Q: The target is HipB, a type II toxin-antitoxin system antitoxin from Gammaproteobacteria: MIYSPKQLANQLLLIRTKNNWTQQDIAAKAGVKQATISNFENDPERCQLQTVFKIMQALQVHMQVSDTALNTMSDEDSW

The starting nanobody, numbered sequentially, is: QVQLQESGGGSVQPGGSLTLSCAASGYDDSIEVDGWFRQAPGKENEGVAAISYDGSSTTYADSVKGRFTISRDNAKDTVYLRMNSLKPEDTAIYYCASLYYDSSLRAYDLYWGQGTQVTVSS

The predicted pose of the binder on its target:
């Protein structure tokens, strides 16, 4: 589950790795500079929310918002 | 249920080397990428290196390129981080993580290890 900008950035880095995409590949798709992708991956809490959505769209993922109770059930019921 | 256990941390002088291991149990075909992250005192954690399950794709943070190497041995379900030319700035708790796709939630999520301390001090 994602609870912070850093957790989001960490997961999106792994998704970029899964697809063998470079920072420049994502920057081109998102319409931003490569430095923007690097800054997001290293310091996501300083990144504008609009830019985060451009990066997610370039990575071909989207955000879902879910109830905290669902997350708690999933972790506890998995034993 | 995937469980991850890091090992290989410790104290080393600048310029030294360490190899971290992340042993997994319960891997299944939903695991797509494994990575190393680190959290230095007073800082947020950051990505260090990642490797796809088949080993064909790797990613490194700029701060570690040329010094760190990620690899995997799928016969042992183990991911390694070989760290050379260590600097005091590399001091952190190092965590391994596995990216998986949960088909019931239609979402990616991470399994996390417990962390292993790496200390580089002069």
């Amino acid at each position: 589950m994602i609870y912070s900008p850093k957790q989001l950035a960490n997961q999106l880095l792994l998704i970029r790795t899964k697809n063998n995409w470079t920072q420049q590949d994502i920057a081109a798709k998102a319409g931003v500079k490569q430095a923007t992708i690097s800054n997001f991956e290293n310091d996501p809490e300083r990144c504008q929310l609009q830019t985060v959505f451009k990066i997610m769209q370039a990575l071909q993922v989207h955000m879902q918002v879910s109830d905290t109770a669902l997350n708690t059930m999933s972790d506890e019921d998995s034993w | 249920q995937v469980q991850l256990q890091e090992s290989g941390g410790g104290s080393v002088q600048p310029g030294g080397s360490l190899t971290l291991s992340c042993a997994a149990s319960g891997y299944d075909d939903s695991i797509e990428v494994d990575g190393w992250f680190r959290q230095a005192p007073g800082k947020e954690n950051e990505g260090v290196a990642a490797i796809s399950y088949d080993g064909s794709s790797t990613t490194y943070a700029d701060s570690v390129k040329g010094r760190f190497t990620i690899s995997r041995d799928n016969a042992k379900d183990t991911v390694y981080l070989r760290m050379n030319s260590l600097k005091p700035e590399d001091t952190a708790i190092y965590y391994c993580a596995s990216l998986y796709y949960d088909s019931s939630l239609r979402a990616y999520d991470l399994y996390w290890g417990q962390g292993t301390q790496v200390t580089v001090s002069s």

A: Structures and binding effects alike are computed estimates, and none has been tested experimentally.

Q: What does G35P+I51L+T59V+L99I do to the nanobody?

A: Predicted binding is much weaker, and no reliable complex emerges. Binder T59 hydrogen-bonds to target T17, which valine cannot do, and binder L99 packs against target Q11, L14 and I15. G35 and I51 only graze the target. Any of the four replacements could be responsible, and the starting design remains the template.

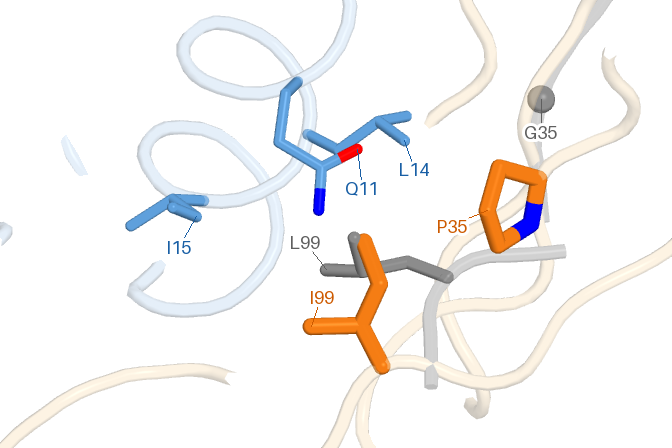
L99I and G35P with target Q11, L14 and I15; old side chains are gray, new ones orange and target residues blue. In every panel, a dashed line is a polar contact in that particular model; the text counts only contacts that most of the models share.

Q: And S57G+Y108H?

A: Predicted affinity rises, and this mutant becomes the template. In CDR2, glycine gives up serine's hydrogen bonds to target T17 and N20. In CDR3, histidine keeps the backbone hydrogen bond to target Q11 but loses tyrosine's contacts with I15 and K18. Binder E44 also leaves target K6. These losses do not explain the gain.

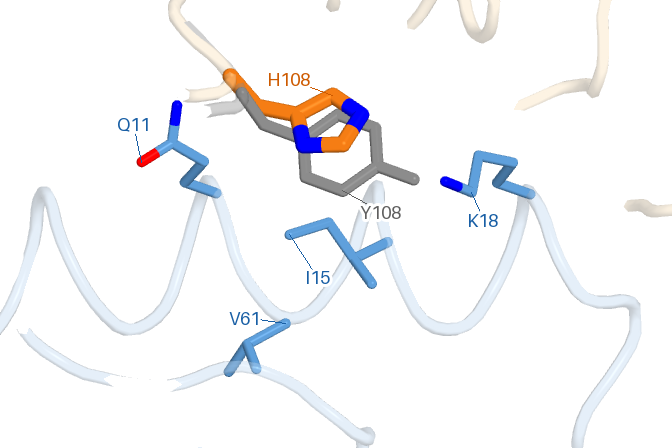
Y108H with target Q11, I15 and K18.

Q: How does I51V+S56R+Y100V+L110S compare with that?

A: The predicted effect is positive, so all four carry forward. Binder L110 only brushes target Q11 and L14, whereas serine's hydroxyl can pair with an amide, and S110 hydrogen-bonds to Q11. Framework N45 and W112 gain contacts at target K6 and N10, though binder T59 stops packing on T17. The other replaced positions make little or no contact, so S110 is a plausible but unproven contributor.

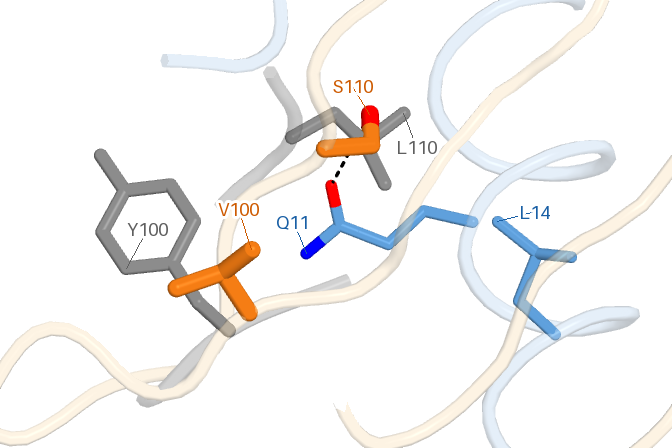
L110S and Y100V with target Q11 and L14.

Q: What about V33A+V51I+D109Y?

A: Predicted affinity falls steeply, and the template stays. Alanine shortens binder V33, a CDR1 residue resting on target L14, T17 and K18, while positions 51 and 109 grow at the interface's edge. Without a dependable pose, the cause is unclear.

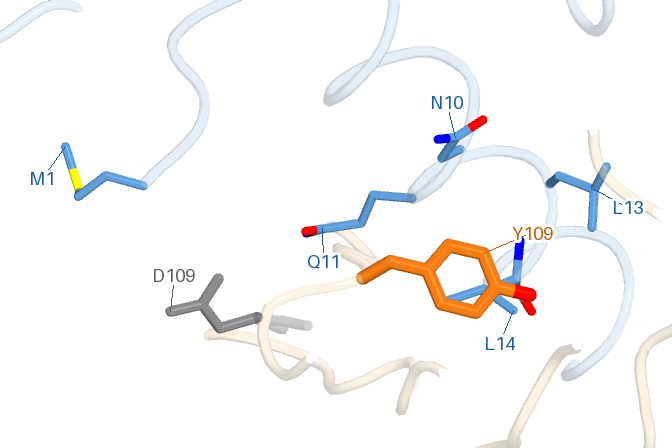
D109Y laid onto the template's pose, with target M1, N10 and Q11.

Q: What happens with L99I+S104N?

A: The pair is predicted to weaken binding greatly, with no convincing placement on the target. Binder S104 has no steady contact, so suspicion falls on L99. Isoleucine is just as hydrophobic but branches nearer the backbone, and may fit poorly against target Q11, L14 and I15.

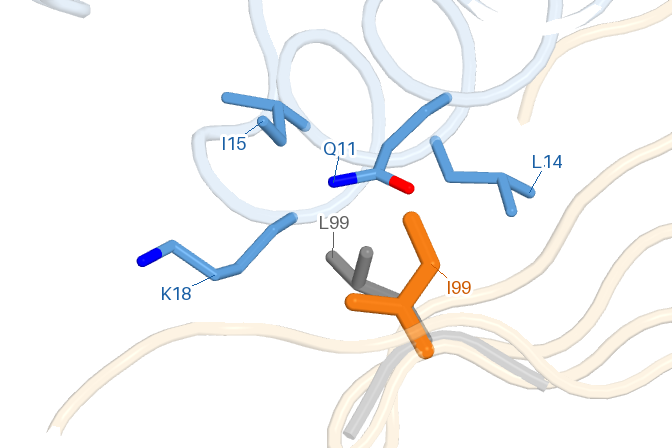
L99I laid onto the template's pose, with target Q11, L14, I15 and K18.

Q: How does V51I+V100Y+L105R+D109K fare?

A: The predicted effect is strongly negative. None of these binder positions does more than graze the target, before or after. Elsewhere, binder S110 loses its hydrogen bond to target Q11 and T59 regains packing on T17. The harm may be indirect, perhaps through the shape of CDR3.

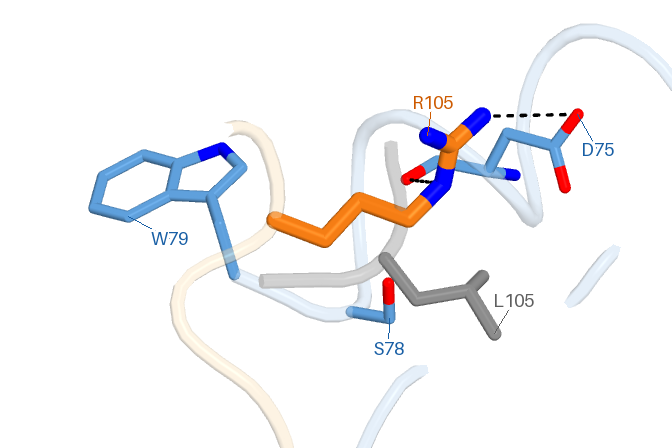
L105R with target D75, S78 and W79.

Q: And V33P+A50S+L99I+R106G?

A: Predicted binding is far weaker, and the pose is uncertain. The mutant alters three nonpolar contacts with the target helix: binder V33 on L14, T17 and K18, A50 on T17, and L99 on Q11, L14 and I15. R106 has no steady contact. L99I is again a suspect, but proline could also distort CDR1.

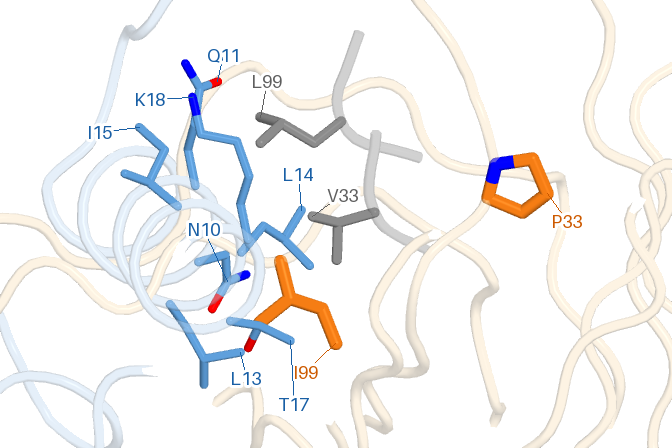
L99I and V33P laid onto the template's pose, with target Q11, L14, I15, T17 and K18.

Q: What does S104V+D109A do?

A: Predicted affinity is about unchanged, so the template stands. Binder position 104 stays off the target, and 109 goes from skimming target M1 and Q11 to skimming only Q11. Its negative charge appears dispensable here.

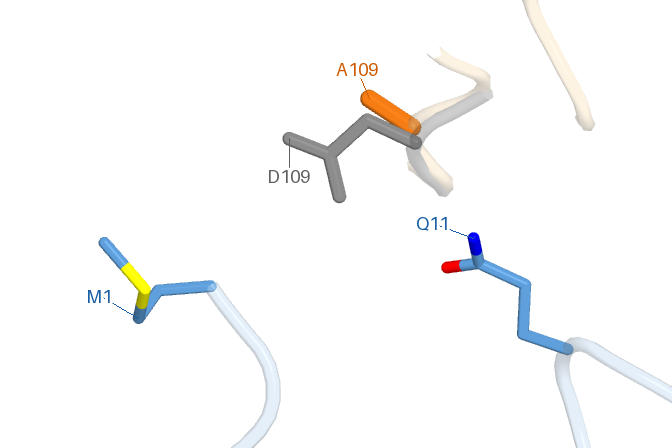
D109A with target M1 and Q11.

Q: What about T59I+H108F+S110T?

A: The predicted effect is roughly neutral, and nothing carries forward. Binder I59 still packs on target L13 but cannot hydrogen-bond to T17. H108, which in this template hydrogen-bonds to target Q11 and K18, gives way to a ring packing on I15 and K18. T110 keeps the Q11 bond and adds another through its backbone. Binder F37 gains target L13, while E32 loses its salt bridge to K18. Gains and losses may cancel.

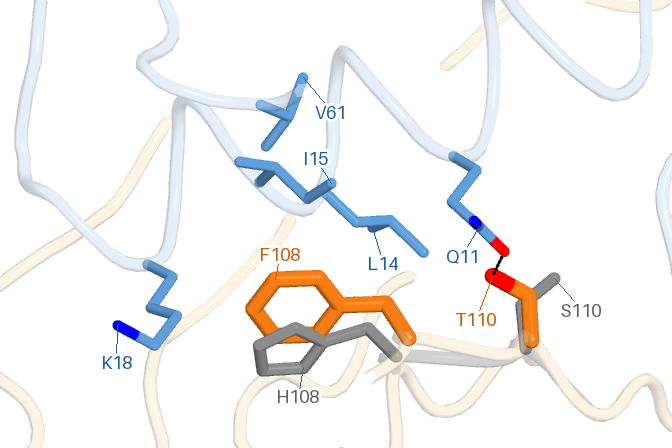
H108F and S110T with target Q11, L14, I15 and K18.

Q: And S52G+S110G?

A: Predicted affinity is much lower, and no trustworthy pose appears. Binder S52 lies lightly against target T17 and K18, and S110 hydrogen-bonds to Q11. Glycines remove both hydroxyls and may leave the loops too flexible.

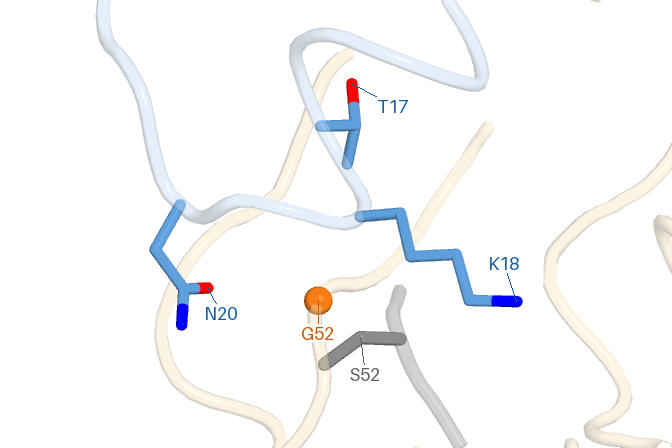
S52G with target T17, K18 and N20.

Q: How does V33A+Y101W+H108Y turn out?

A: It is predicted to strengthen binding and becomes the template. The restored binder Y108 packs on target I15 and K18 and hydrogen-bonds to K18, though the backbone bond to Q11 goes. Tyrosine suits lysine, offering a ring for its carbon chain and a hydroxyl for its amine. A33 keeps only K18 of valine's partners, binder S52 now packs there too, and E32 loses its salt bridge. Position 101 makes no steady contact either way. Y108 may drive the gain, but it is not isolated.

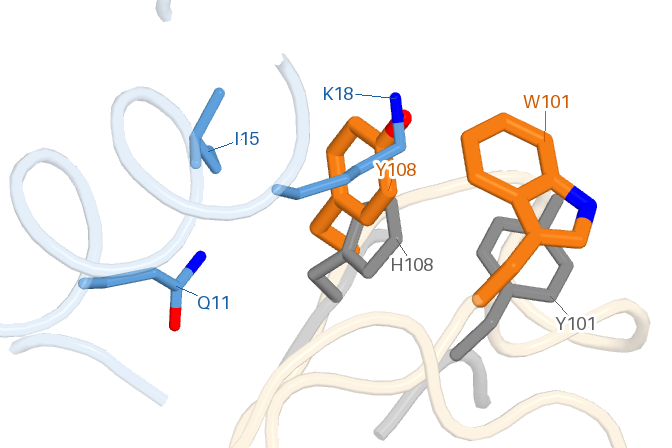
H108Y and Y101W with target Q11, I15 and K18.

Q: What follows from L99F+L105Y+D109N?

A: Predicted affinity drops sharply. Binder F99 touches the same target residues as leucine, now including K18, but Y108 loses its hold on I15 and K18, perhaps crowded by the new ring. The replacements also remove two contacts this template has: L105 against target M73, and D109's hydrogen bond to the M1 backbone.

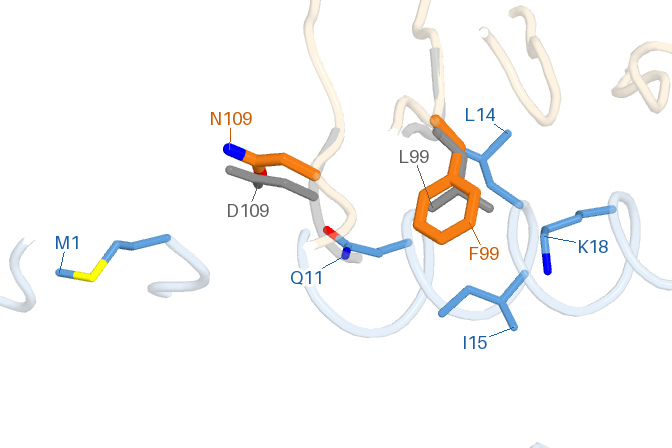
L99F and D109N with target M1, Q11, L14, I15 and K18.

Q: And S103R+L105R+D109K+S110L?

A: Predicted binding holds about level, so the template is kept. Binder K109 swaps the M1 bond for a salt bridge to target D75, and L110 trades the Q11 bond for packing on N10, Q11 and L14. R105 only brushes M73 and its neighbors, position 103 stays clear, and binder L99 loses target K18. The new contacts seem to offset the lost ones.

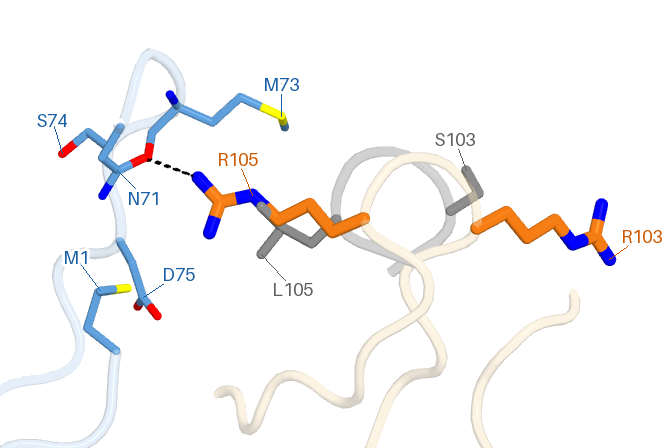
L105R and S103R with target M1, M73, S74 and D75.

Q: What does V51P+A97G+D109G+S110G give?

A: The predicted effect is heavily negative, with no settled binding mode. Binder D109 and S110 lose side chains suited to bonding with target M1 and Q11. V51 and A97 hardly touch the target, but a proline and three glycines could disturb the nanobody's own shape.

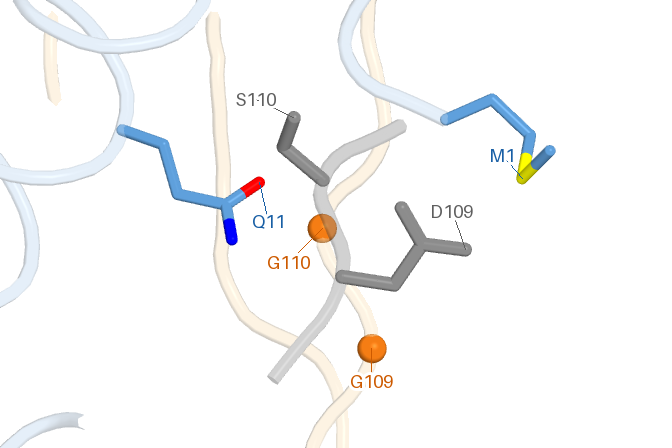
S110G and D109G laid onto the template's pose, with target M1 and Q11.

Q: How about R56H+L105M?

A: Predicted affinity is essentially the same, and the template stays. Either residue at binder position 56 just grazes target N20. M105 touches target M73 more lightly than leucine does, suggesting that this packing matters little.

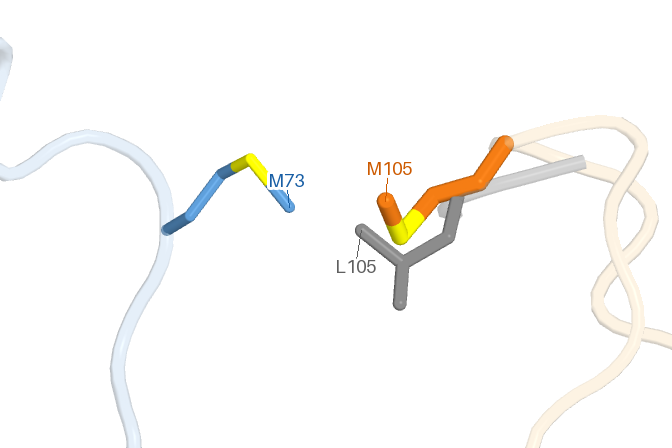
L105M with target M73.

Q: What does G35F+A50Y+R56N do?

A: Predicted binding is considerably weaker, and the complex cannot be modeled reliably. Binder G35 sits beside target L14 and A50 packs on T17, so aromatic rings may simply lack room. Position 56 is peripheral and a less likely cause.

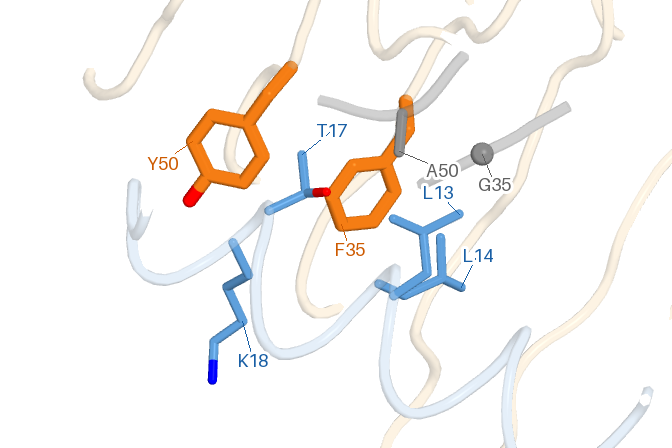
G35F and A50Y with target L13, L14, T17 and K18.

Q: And A33P+G57P+S104W+L105I?

A: Predicted affinity falls a long way, and the pose shifts. None of the new residues holds a steady contact, so binder 33 loses target K18 and 105 loses M73. Binder E32 leaves K18, and N45 loses its hydrogen bonds to K6 and N10. New contacts from binder D34 to target K18, F37 to L13 and E44 to S4 evidently do not compensate. The prolines may be reshaping the loops.

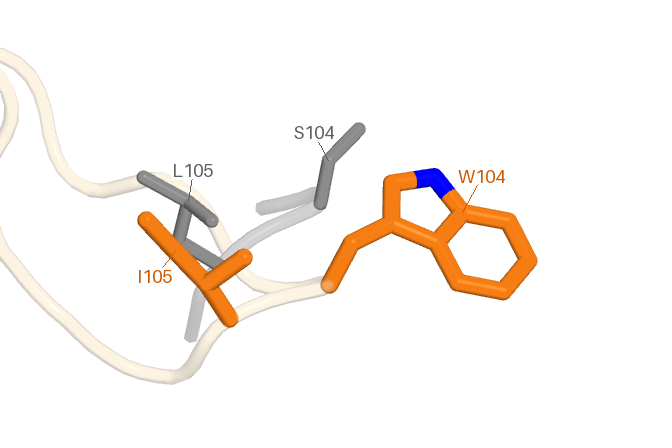
L105I and S104W, with the old binder laid onto the new pose and no target residue close enough to draw.

Q: Which design is best overall?

A: The template carrying V33A+I51V+S56R+S57G+Y100V+Y101W+L110S, with its original Y108 restored. Its predicted binding is far stronger than the starting design's, with moderate confidence in the interface.

Its sequence is: QVQLQESGGGSVQPGGSLTLSCAASGYDDSIEADGWFRQAPGKENEGVAAVSYDGRGTTYADSVKGRFTISRDNAKDTVYLRMNSLKPEDTAIYYCASLVWDSSLRAYDSYWGQGTQVTVSS

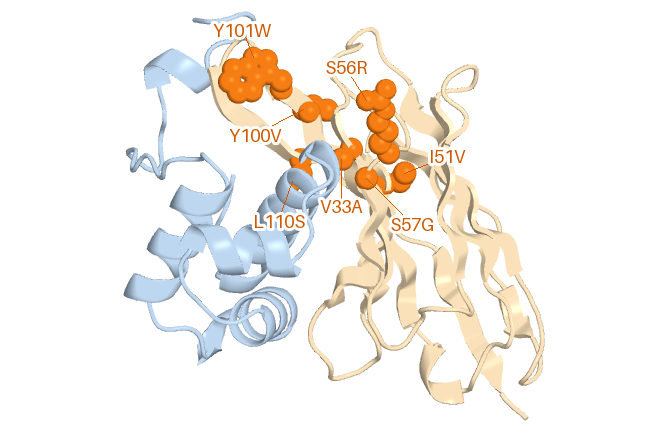
The final complex, with the target pale blue, the binder pale orange and side chains that differ from the start as orange spheres.

Q: What does this target want from a binder?

A: The predictions favor covering the helix from target K6 to K18 with nonpolar packing and a few hydrogen bonds. Binder L99 lies at the center, against Q11, L14, I15 and K18. Every mutant with isoleucine or phenylalanine there fares far worse, though neither replacement appears alone. Y108 supplies a ring and hydroxyl for target I15 and K18, with histidine and phenylalanine tolerated in some combinations. Binder E32, A33 and S52 also flank K18, without needing a salt bridge.

Binder S110 and T59 offer small hydroxyl side chains to target Q11 and T17, although other contacts can apparently compensate for either. In the framework, F37 and W112 provide aromatic packing around target N10, with F37 also on L14, and N45 hydrogen-bonds to K6 and N10. Binder positions 56, 104, 105 and 109 accept some variation.

The predictions argue against bulk at binder 35 and 50, glycine at 110, a return to isoleucine at 51, and prolines in or beside CDR1 and CDR2. Each warning rests on mutants with several replacements, so none is established alone.